Side-chain edits to a minibinder for a DUF3291 protein

The target is a DUF3291 domain-containing protein from Alphaproteobacteria: MTFISVTRLHLRAIRFLPGFAMHAIRTRNQVRQATGFKTGALLQDHDWTFWTMTAWTDEASMRRYVMGGAHRSAMPSLVRWCDEASVVHWTQADTVLTSGSNLPPWEDADRRMRADGHPSKVRHPSPRHLTMTYRPPRLTRSGPIRAAAAGSEEPARH

The starting design is a helical minibinder of 88 residues: RSWSELSESERRRLERMKRAARRIVREAPEDREFYEALFRRYEELERSGASYETRLALLIGIILAAVFGGENPEELAEAAFLSFLLSQ

Backbone model:
């Protein structure tokens, strides 16, 4: 069993890019070292919208990560920077993840976000925020988040 | 903005972001030559006394490309640089 967490964030103005860029680095670096983190992916959508998918050994591991470190420290700023923010979680059978990827497809993440997503608090919500009526995402610009090798089963790339 | 002076807070922010950008690029080397060229350009901006906004825009471009660029880091770096700079 793998616990999947997906977040979608839309920046309401370009002036927030400097703070968001630093948030993105800090959280990416910390999640790679989080206990129970298996793998993840980042998606650059259109209109300064960013998706994060993370896969965990269990839900408790994901919640410990969210409550600590850079993610916790950024929450007050994200409330201010974003006019759309939402999350969706589910548990995936490992047999479904055996197609060479350890993650569900982004199409599944979007479908689940629209159907079951929960809007997070934002200070200046867009009209689409509570209704989850955002534009279909661009799914072609994704990059992996690989776990940091603590006991190293995977060699470092040269 | 004048080429001659950065405020103390501006200087600290640029240095923090430069260090973060250097670290992430060293950890994700698929596009090393691309990022090294951008850091050489950044260092030229420092030597020439470029504005805070121009320096910040380039660091934002580097950082977002390194985190979110995937297979197309150049396109994201350029989009972030231009969008931020033109919004000033």

The site combines a largely nonpolar helical surface, including target Ile14, Leu17, Pro18, Met22, Ala24 and Ile25, with strand residues Leu42, Gln44 and Phe50 and the loop residue Trp48. Target Arg28, Arg32 and Arg141 add positive charge. The binder meets this surface with its first, third and fourth helices.

All structures here are computed, and every binding outcome is a prediction from a modelled interface rather than a measurement. Each step is made from, and compared with, the reference, meaning the best design so far.

What happens when the binder's third helix takes two edits, isoleucine 60 to leucine and valine 67 to leucine?

Result: Predicted affinity increases greatly, and both edits enter the reference. Binder Leu60 lies against target Leu17 and Pro18, as isoleucine did. Binder position 67 keeps target Ala24 but trades Ile25 for Arg28 and Leu42, while neighbouring binder Phe68 picks up target Leu43 and Gln44. Leucine's longer reach may help bridge the target's helix and strand, although this step cannot divide the credit between the edits.

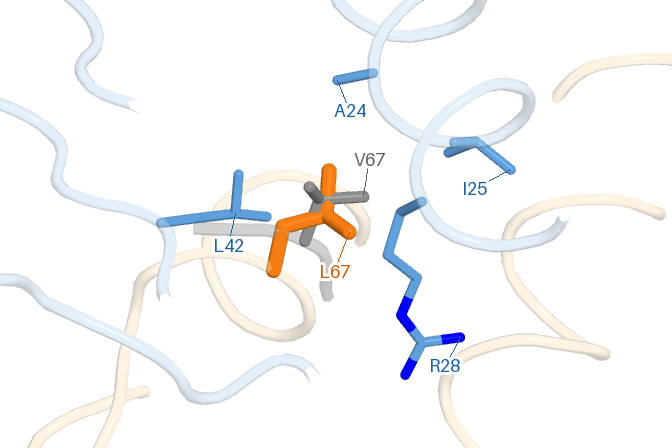
Valine 67 to leucine, with the old side chain in gray, the new one in orange, and target Ala24, Ile25, Arg28 and Leu42 in blue. Each close-up shows one of several predicted models, with close polar atoms joined by dashes; some don't hold up in repeat predictions, and the text doesn't count them.

What is the effect of leucine 76 to alanine, in the binder's fourth helix?

Result: The score is about level, and the reference stands. Alanine touches target Arg141 just as leucine does, though binder Leu67 loses contact with target Ala24. The extra carbons of Leu76 seem to contribute little.

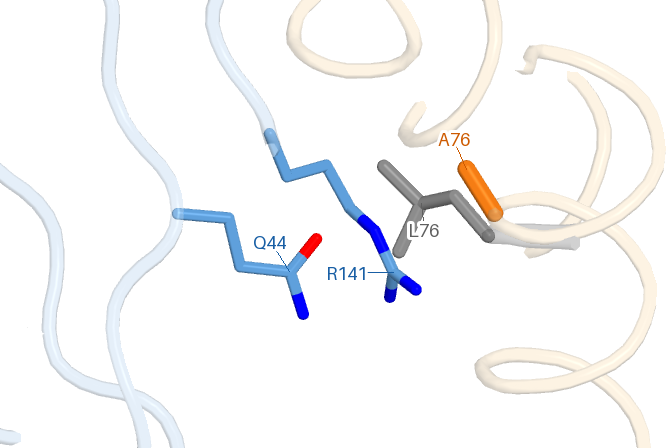
Leucine 76 to alanine, beside target Gln44 and Arg141.

How does the binder respond to phenylalanine 68 to tyrosine, in its third helix?

Result: The modelled interaction gets much weaker, so phenylalanine stays. Binder Phe68 nestles among target Leu42, Leu43, Gln44 and Phe50, and its backbone hydrogen-bonds to that of target Ser142. The tyrosine variant cannot be placed reliably on the target. Its added hydroxyl may be costly to bury in this mostly nonpolar pocket.

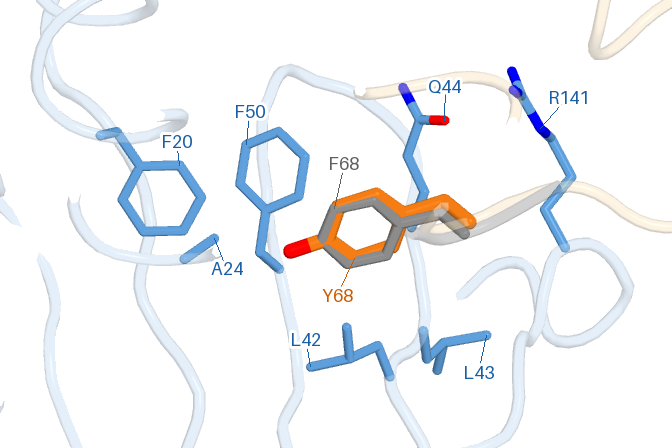
Phenylalanine 68 to tyrosine, among target residues including Leu42, Leu43, Gln44 and Phe50.

What follows from pairing isoleucine 63 to leucine, in the binder's third helix, with alanine 80 to tryptophan, in its fourth?

Result: The pair is far inferior by the score, and neither edit is kept. In the reference, binder Ile63 rests on target Ile25 and binder Ala80 on target Trp48. The variant has no dependable bound arrangement. A bulky tryptophan could crowd Trp48, or altered branching could spoil the fit at Ile25, and the two possibilities cannot be separated.

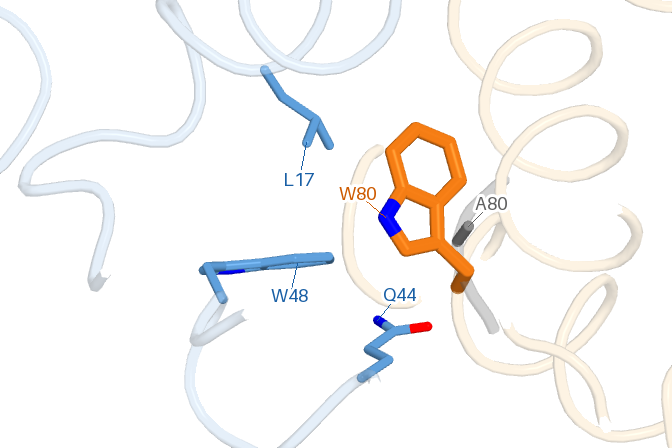
Alanine 80 to tryptophan, with target Leu17, Gln44 and Trp48.

What does leucine 67 to phenylalanine do in the binder's third helix?

Result: Predicted affinity decreases sharply, and the reference keeps leucine. Binder Leu67 fits between target Ala24, Arg28 and Leu42, whereas phenylalanine leaves the binder's placement uncertain. A broad, rigid ring is probably the wrong shape for that space, despite being hydrophobic.

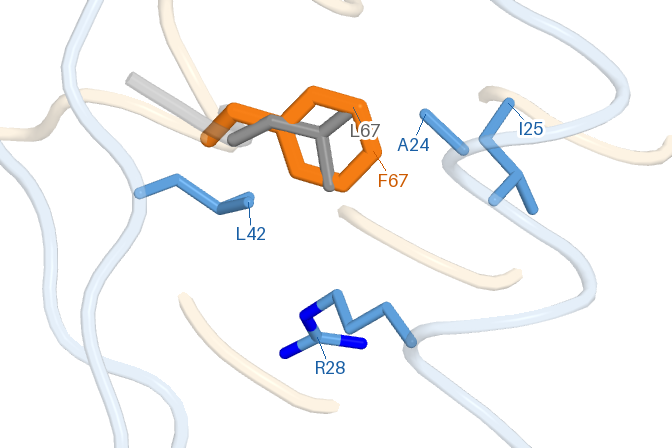
Leucine 67 to phenylalanine, near target Ala24, Ile25, Arg28 and Leu42.

How does methionine 17 to alanine, in the binder's first helix, compare?

Result: It is much inferior by the score and is dropped. Binder Met17 reaches target Met22, but alanine finds no lasting partner. The binder shifts, its Ala20 leaving target Met22 and Ile25 and its Leu56 leaving target Pro18. New contacts, including a salt bridge from binder Asp31 to target Arg141, evidently do not compensate. A sizeable side chain at 17 may help seat the first helix.

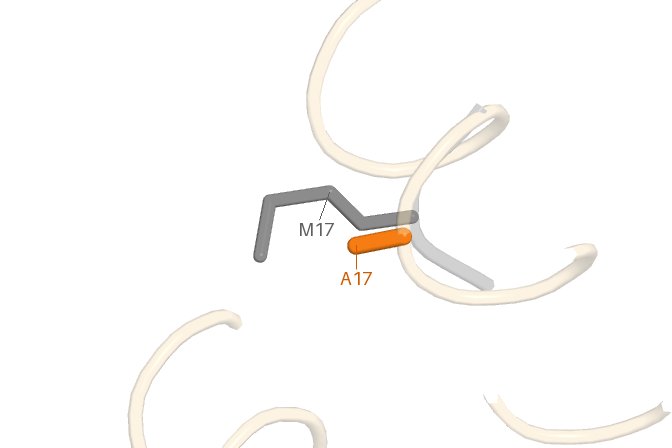
Methionine 17 to alanine, with the old binder overlaid on the new pose and no target residue near enough to draw.

What comes of serine 83 to arginine, in the binder's fourth helix?

Result: The modelled interaction gets far weaker, and serine is retained. Binder Ser83 sits against target Trp48, which arginine only grazes, and binder Phe84 loses its contact with target Pro18. The long, charged side chain may be hard to accommodate where a small one lets the helix lie close.

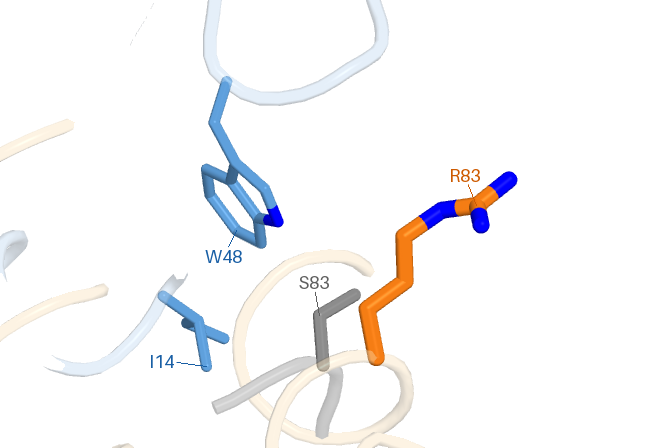
Serine 83 to arginine, alongside target Ile14 and Trp48.

What if the binder takes arginine 13 to glutamate in its first helix and serine 83 to glutamate in its fourth?

Result: Predicted affinity decreases, so both edits are set aside. Binder position 13 goes from brushing target Pro18 and Gly19 to brushing Arg15. Binder position 83 gives up target Trp48 for salt bridges with Arg138 and Arg141. The binder also moves, and its Met17 and Ala20 slide from target Met22 to Pro18. The new charge pairs may come at the expense of better packing, but neither edit can be blamed alone.

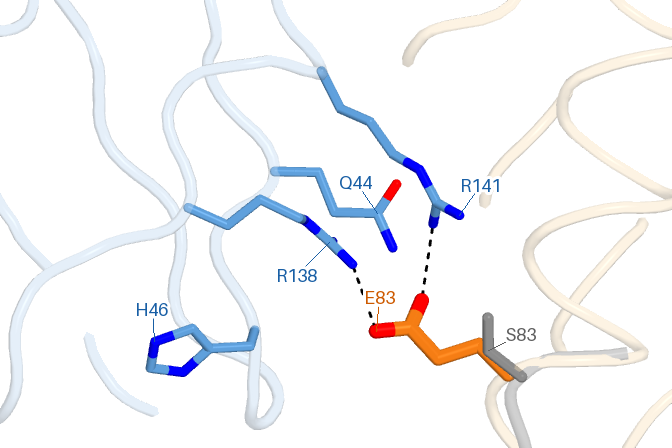
Serine 83 to glutamate, with target Gln44, His46, Arg138 and Arg141, and the old binder overlaid on the new pose.

What is the effect of isoleucine 24 to leucine, in the binder's first helix?

Result: The modelled interaction gets stronger, and this variant becomes the reference. Binder Ile24 contacts target Ile25 in the outgoing reference, while Leu24 reaches both Ile25 and Arg28. Moving the branch farther from the backbone plausibly lets it use the arginine's hydrocarbon stem as a packing surface.

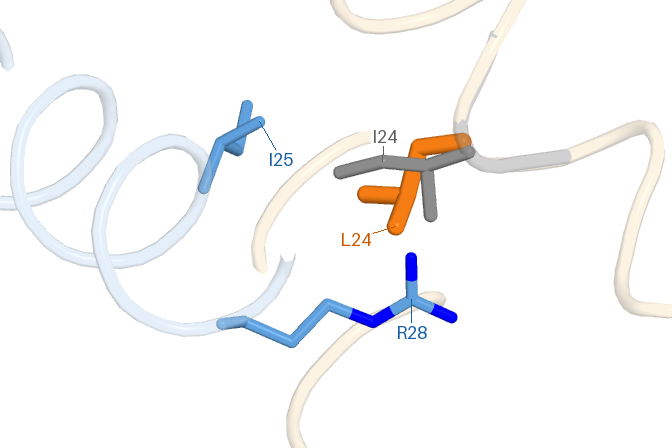
Isoleucine 24 to leucine, next to target Ile25 and Arg28.

How does phenylalanine 68 to tryptophan fare in the binder's third helix?

Result: Tryptophan is inferior by the score and is not adopted. It keeps target Leu42, Leu43, Gln44 and Phe50 and adds Phe20 and Ala24, but the backbone hydrogen bond to target Ser142 disappears. The larger ring may push the backbone out of position, so touching more residues need not mean fitting better.

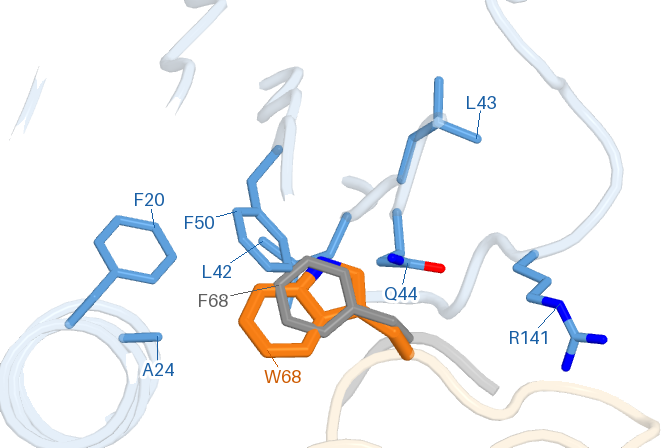
Phenylalanine 68 to tryptophan, among target residues including Phe20, Ala24, Leu42 and Phe50.

What happens with leucine 67 to valine, which restores the binder's starting residue there?

Result: Predicted affinity decreases steeply, and Leu67 stays. Leucine spans target Ala24, Arg28 and Leu42, while the shorter valine yields no trustworthy complex. Since binder Leu60 is still present, this isolates the value of Leu67 in the current reference and suggests that it contributed to the gain in the first step.

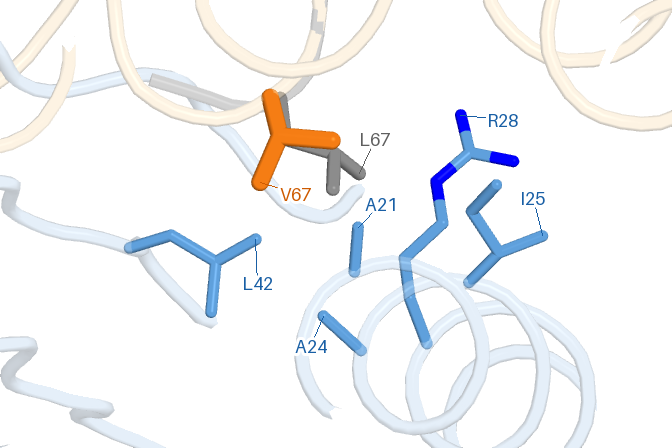
Leucine 67 to valine, superimposed on the earlier design's pose, with target Ala21, Ala24, Ile25, Arg28 and Leu42.

What about leucine 67 to glutamate at the same binder position?

Result: The variant is far inferior by the score and is discarded. Again the binder cannot be positioned with confidence. Glutamate could in principle pair with target Arg28, but it would probably have to shed water beside nonpolar target Ala24 and Leu42, which is costly for a charged group.

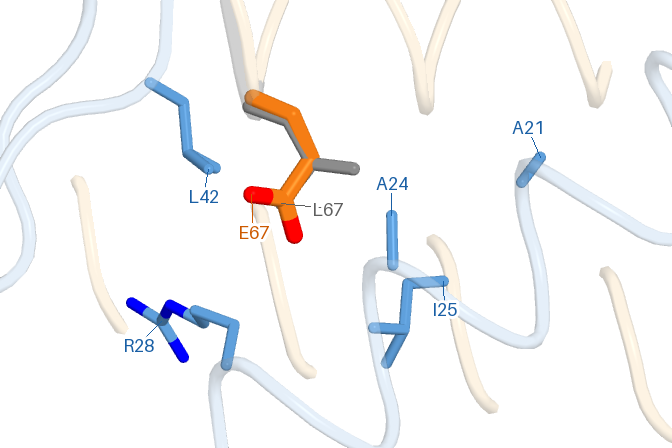
Leucine 67 to glutamate, superimposed on the earlier design's pose, with target Ala21, Ala24, Ile25, Arg28 and Leu42.

What does glycine 70 to threonine do in the loop after the binder's third helix?

Result: The modelled interaction gets weaker, so glycine remains. Binder Gly70 skims target Ser142, and threonine instead skims Arg141. Binder Glu75 loses its salt bridge to that arginine, and binder Ser83 moves from target Trp48 to Ile14. Glycine may permit a loop shape that a branched residue resists, with consequences along the fourth helix.

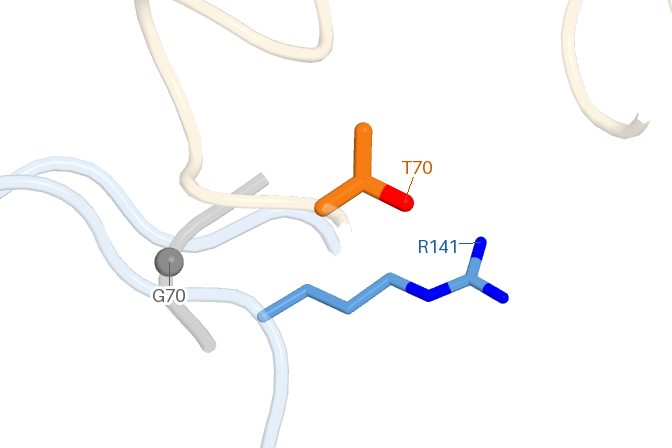
Glycine 70 to threonine, near target Arg141, with the old binder overlaid on the new pose.

How does the binder respond to leucine 24 to phenylalanine, in its first helix?

Result: Predicted affinity decreases, and the reference is unchanged. The ring keeps leucine's contact with target Arg28 but loses Ile25. Of the three residues compared at this position, leucine appears best shaped to engage both at once.

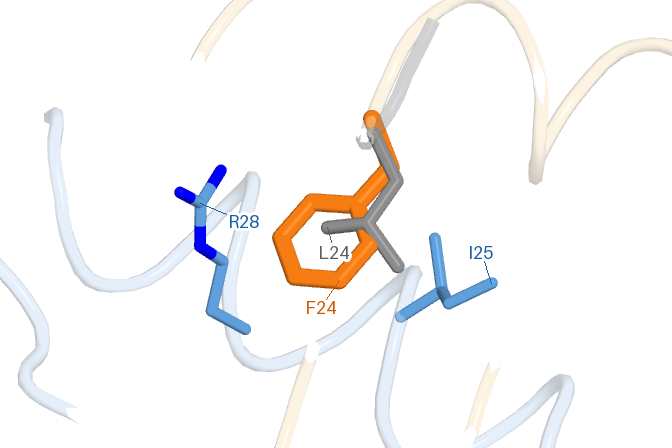
Leucine 24 to phenylalanine, beside target Ile25 and Arg28.

What comes of leucine 82 to arginine, in the binder's fourth helix?

Result: Arginine is superior by the score and joins the reference. Neither residue makes a consistent contact with the target, and the salt bridge between binder Glu75 and target Arg141 is lost. The contacts do not explain this gain.

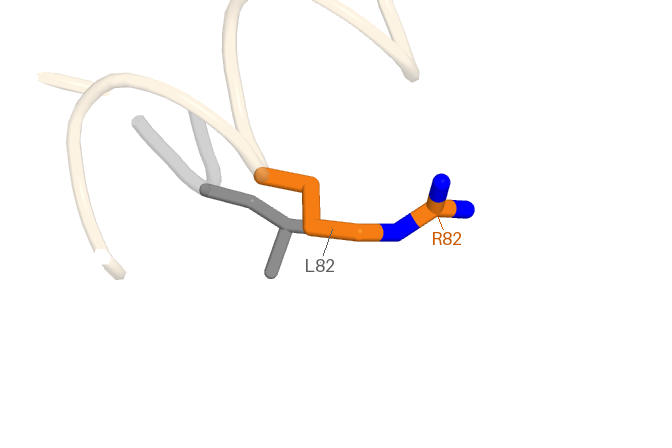
Leucine 82 to arginine, with no target residue near enough to draw.

What follows from combining methionine 17 to histidine, in the binder's first helix, with alanine 80 to isoleucine, in its fourth?

Result: Predicted affinity is essentially unchanged, and neither edit is carried forward. Binder His17 preserves methionine's packing against target Pro18 and Met22 and adds a hydrogen bond to the Pro18 backbone. Binder Ile80 presses against target Leu17 and Trp48, where alanine now only brushes Trp48. Both edits may be tolerated, though opposing effects could also cancel.

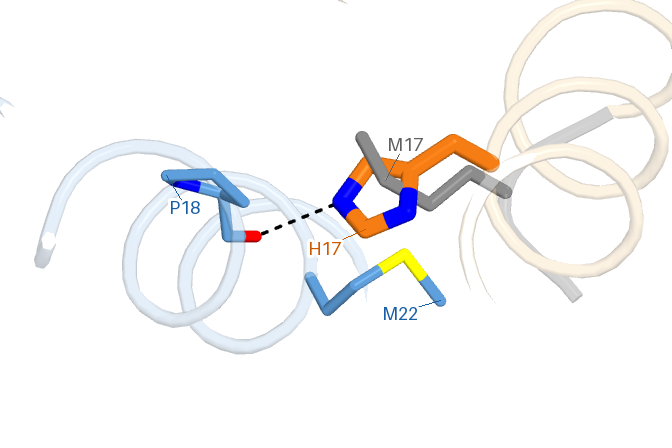
Methionine 17 to histidine, with target Pro18 and Met22.

What is the effect of threonine 54 to glutamate, early in the binder's third helix?

Result: The modelled interaction gets weaker, and threonine is kept. Neither side chain has a regular partner on the target, so the contacts offer no reason for the loss.

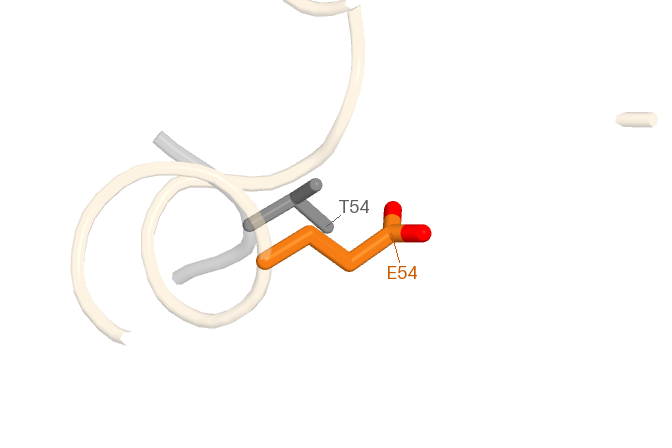
Threonine 54 to glutamate, with no target residue close enough to show.

How do alanine 80 to isoleucine and phenylalanine 84 to methionine fare together in the binder's fourth helix?

Result: The variant roughly ties by the score, and the reference holds. Binder Ile80 again meets target Leu17 and Trp48, while binder Met84 keeps phenylalanine's contact with target Ile14 but loses Pro18. Binder Ser83 moves from target Trp48 to Ile14, which binder Ser87 no longer touches. Packing seems to be redistributed without net benefit.

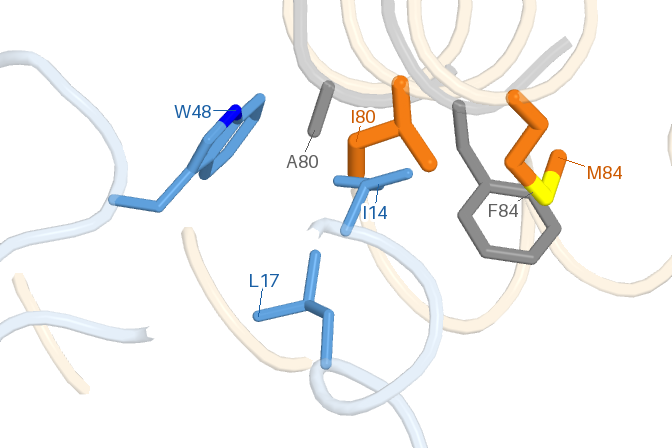
Phenylalanine 84 to methionine and alanine 80 to isoleucine, with target Ile14, Leu17 and Trp48, and the old binder overlaid on the new pose.

The best design overall carries isoleucine 24 to leucine, isoleucine 60 to leucine, valine 67 to leucine and leucine 82 to arginine. Its predicted affinity is far above that of the start, and its interface is modelled with confidence.

Its sequence is: RSWSELSESERRRLERMKRAARRLVREAPEDREFYEALFRRYEELERSGASYETRLALLLGIILAALFGGENPEELAEAAFRSFLLSQ

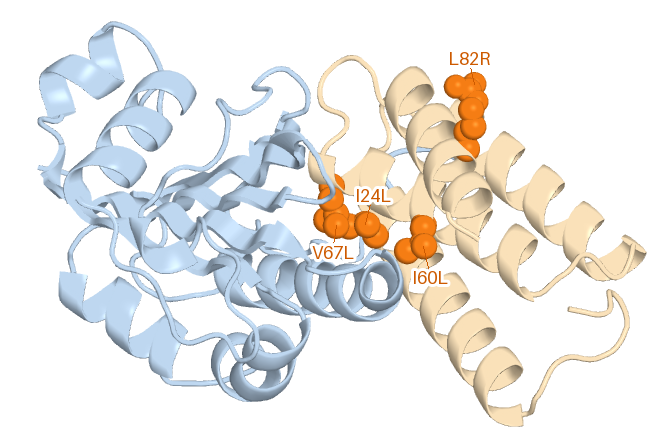
The whole final complex, with the target in pale blue, the binder in pale orange and the side chains that differ from the start as orange spheres.

For this target, the predictions favor closely fitted nonpolar side chains, above all on the binder's third helix. They favor leucine at 67, against target Arg28 and Leu42, and phenylalanine at 68, against target Leu42, Leu43, Gln44 and Phe50, with its backbone bonded to target Ser142. On the first helix they favor leucine at 24, spanning target Ile25 and Arg28, and a side chain at 17 large enough to reach target Pro18 and Met22. Binder Leu60 on target Leu17 and Pro18, and binder Glu27 paired with target Arg28 and Arg32, also belong to this interface, though their separate contributions are untested.

Elsewhere in the binder, the predictions favor glycine at 70, a small serine at 83 beside target Trp48 and, for reasons the contacts do not reveal, arginine at 82 and threonine over glutamate at 54. Positions 76, 80 and 84 appear to allow some variation. The predictions weigh against valine, phenylalanine or glutamate at 67, tyrosine or tryptophan at 68, phenylalanine at 24, alanine at 17 and arginine at 83. Despite the target's many arginines, no variant that adds glutamate improves predicted affinity, so preserving the shape of the nonpolar fit looks more useful than adding opposite charge.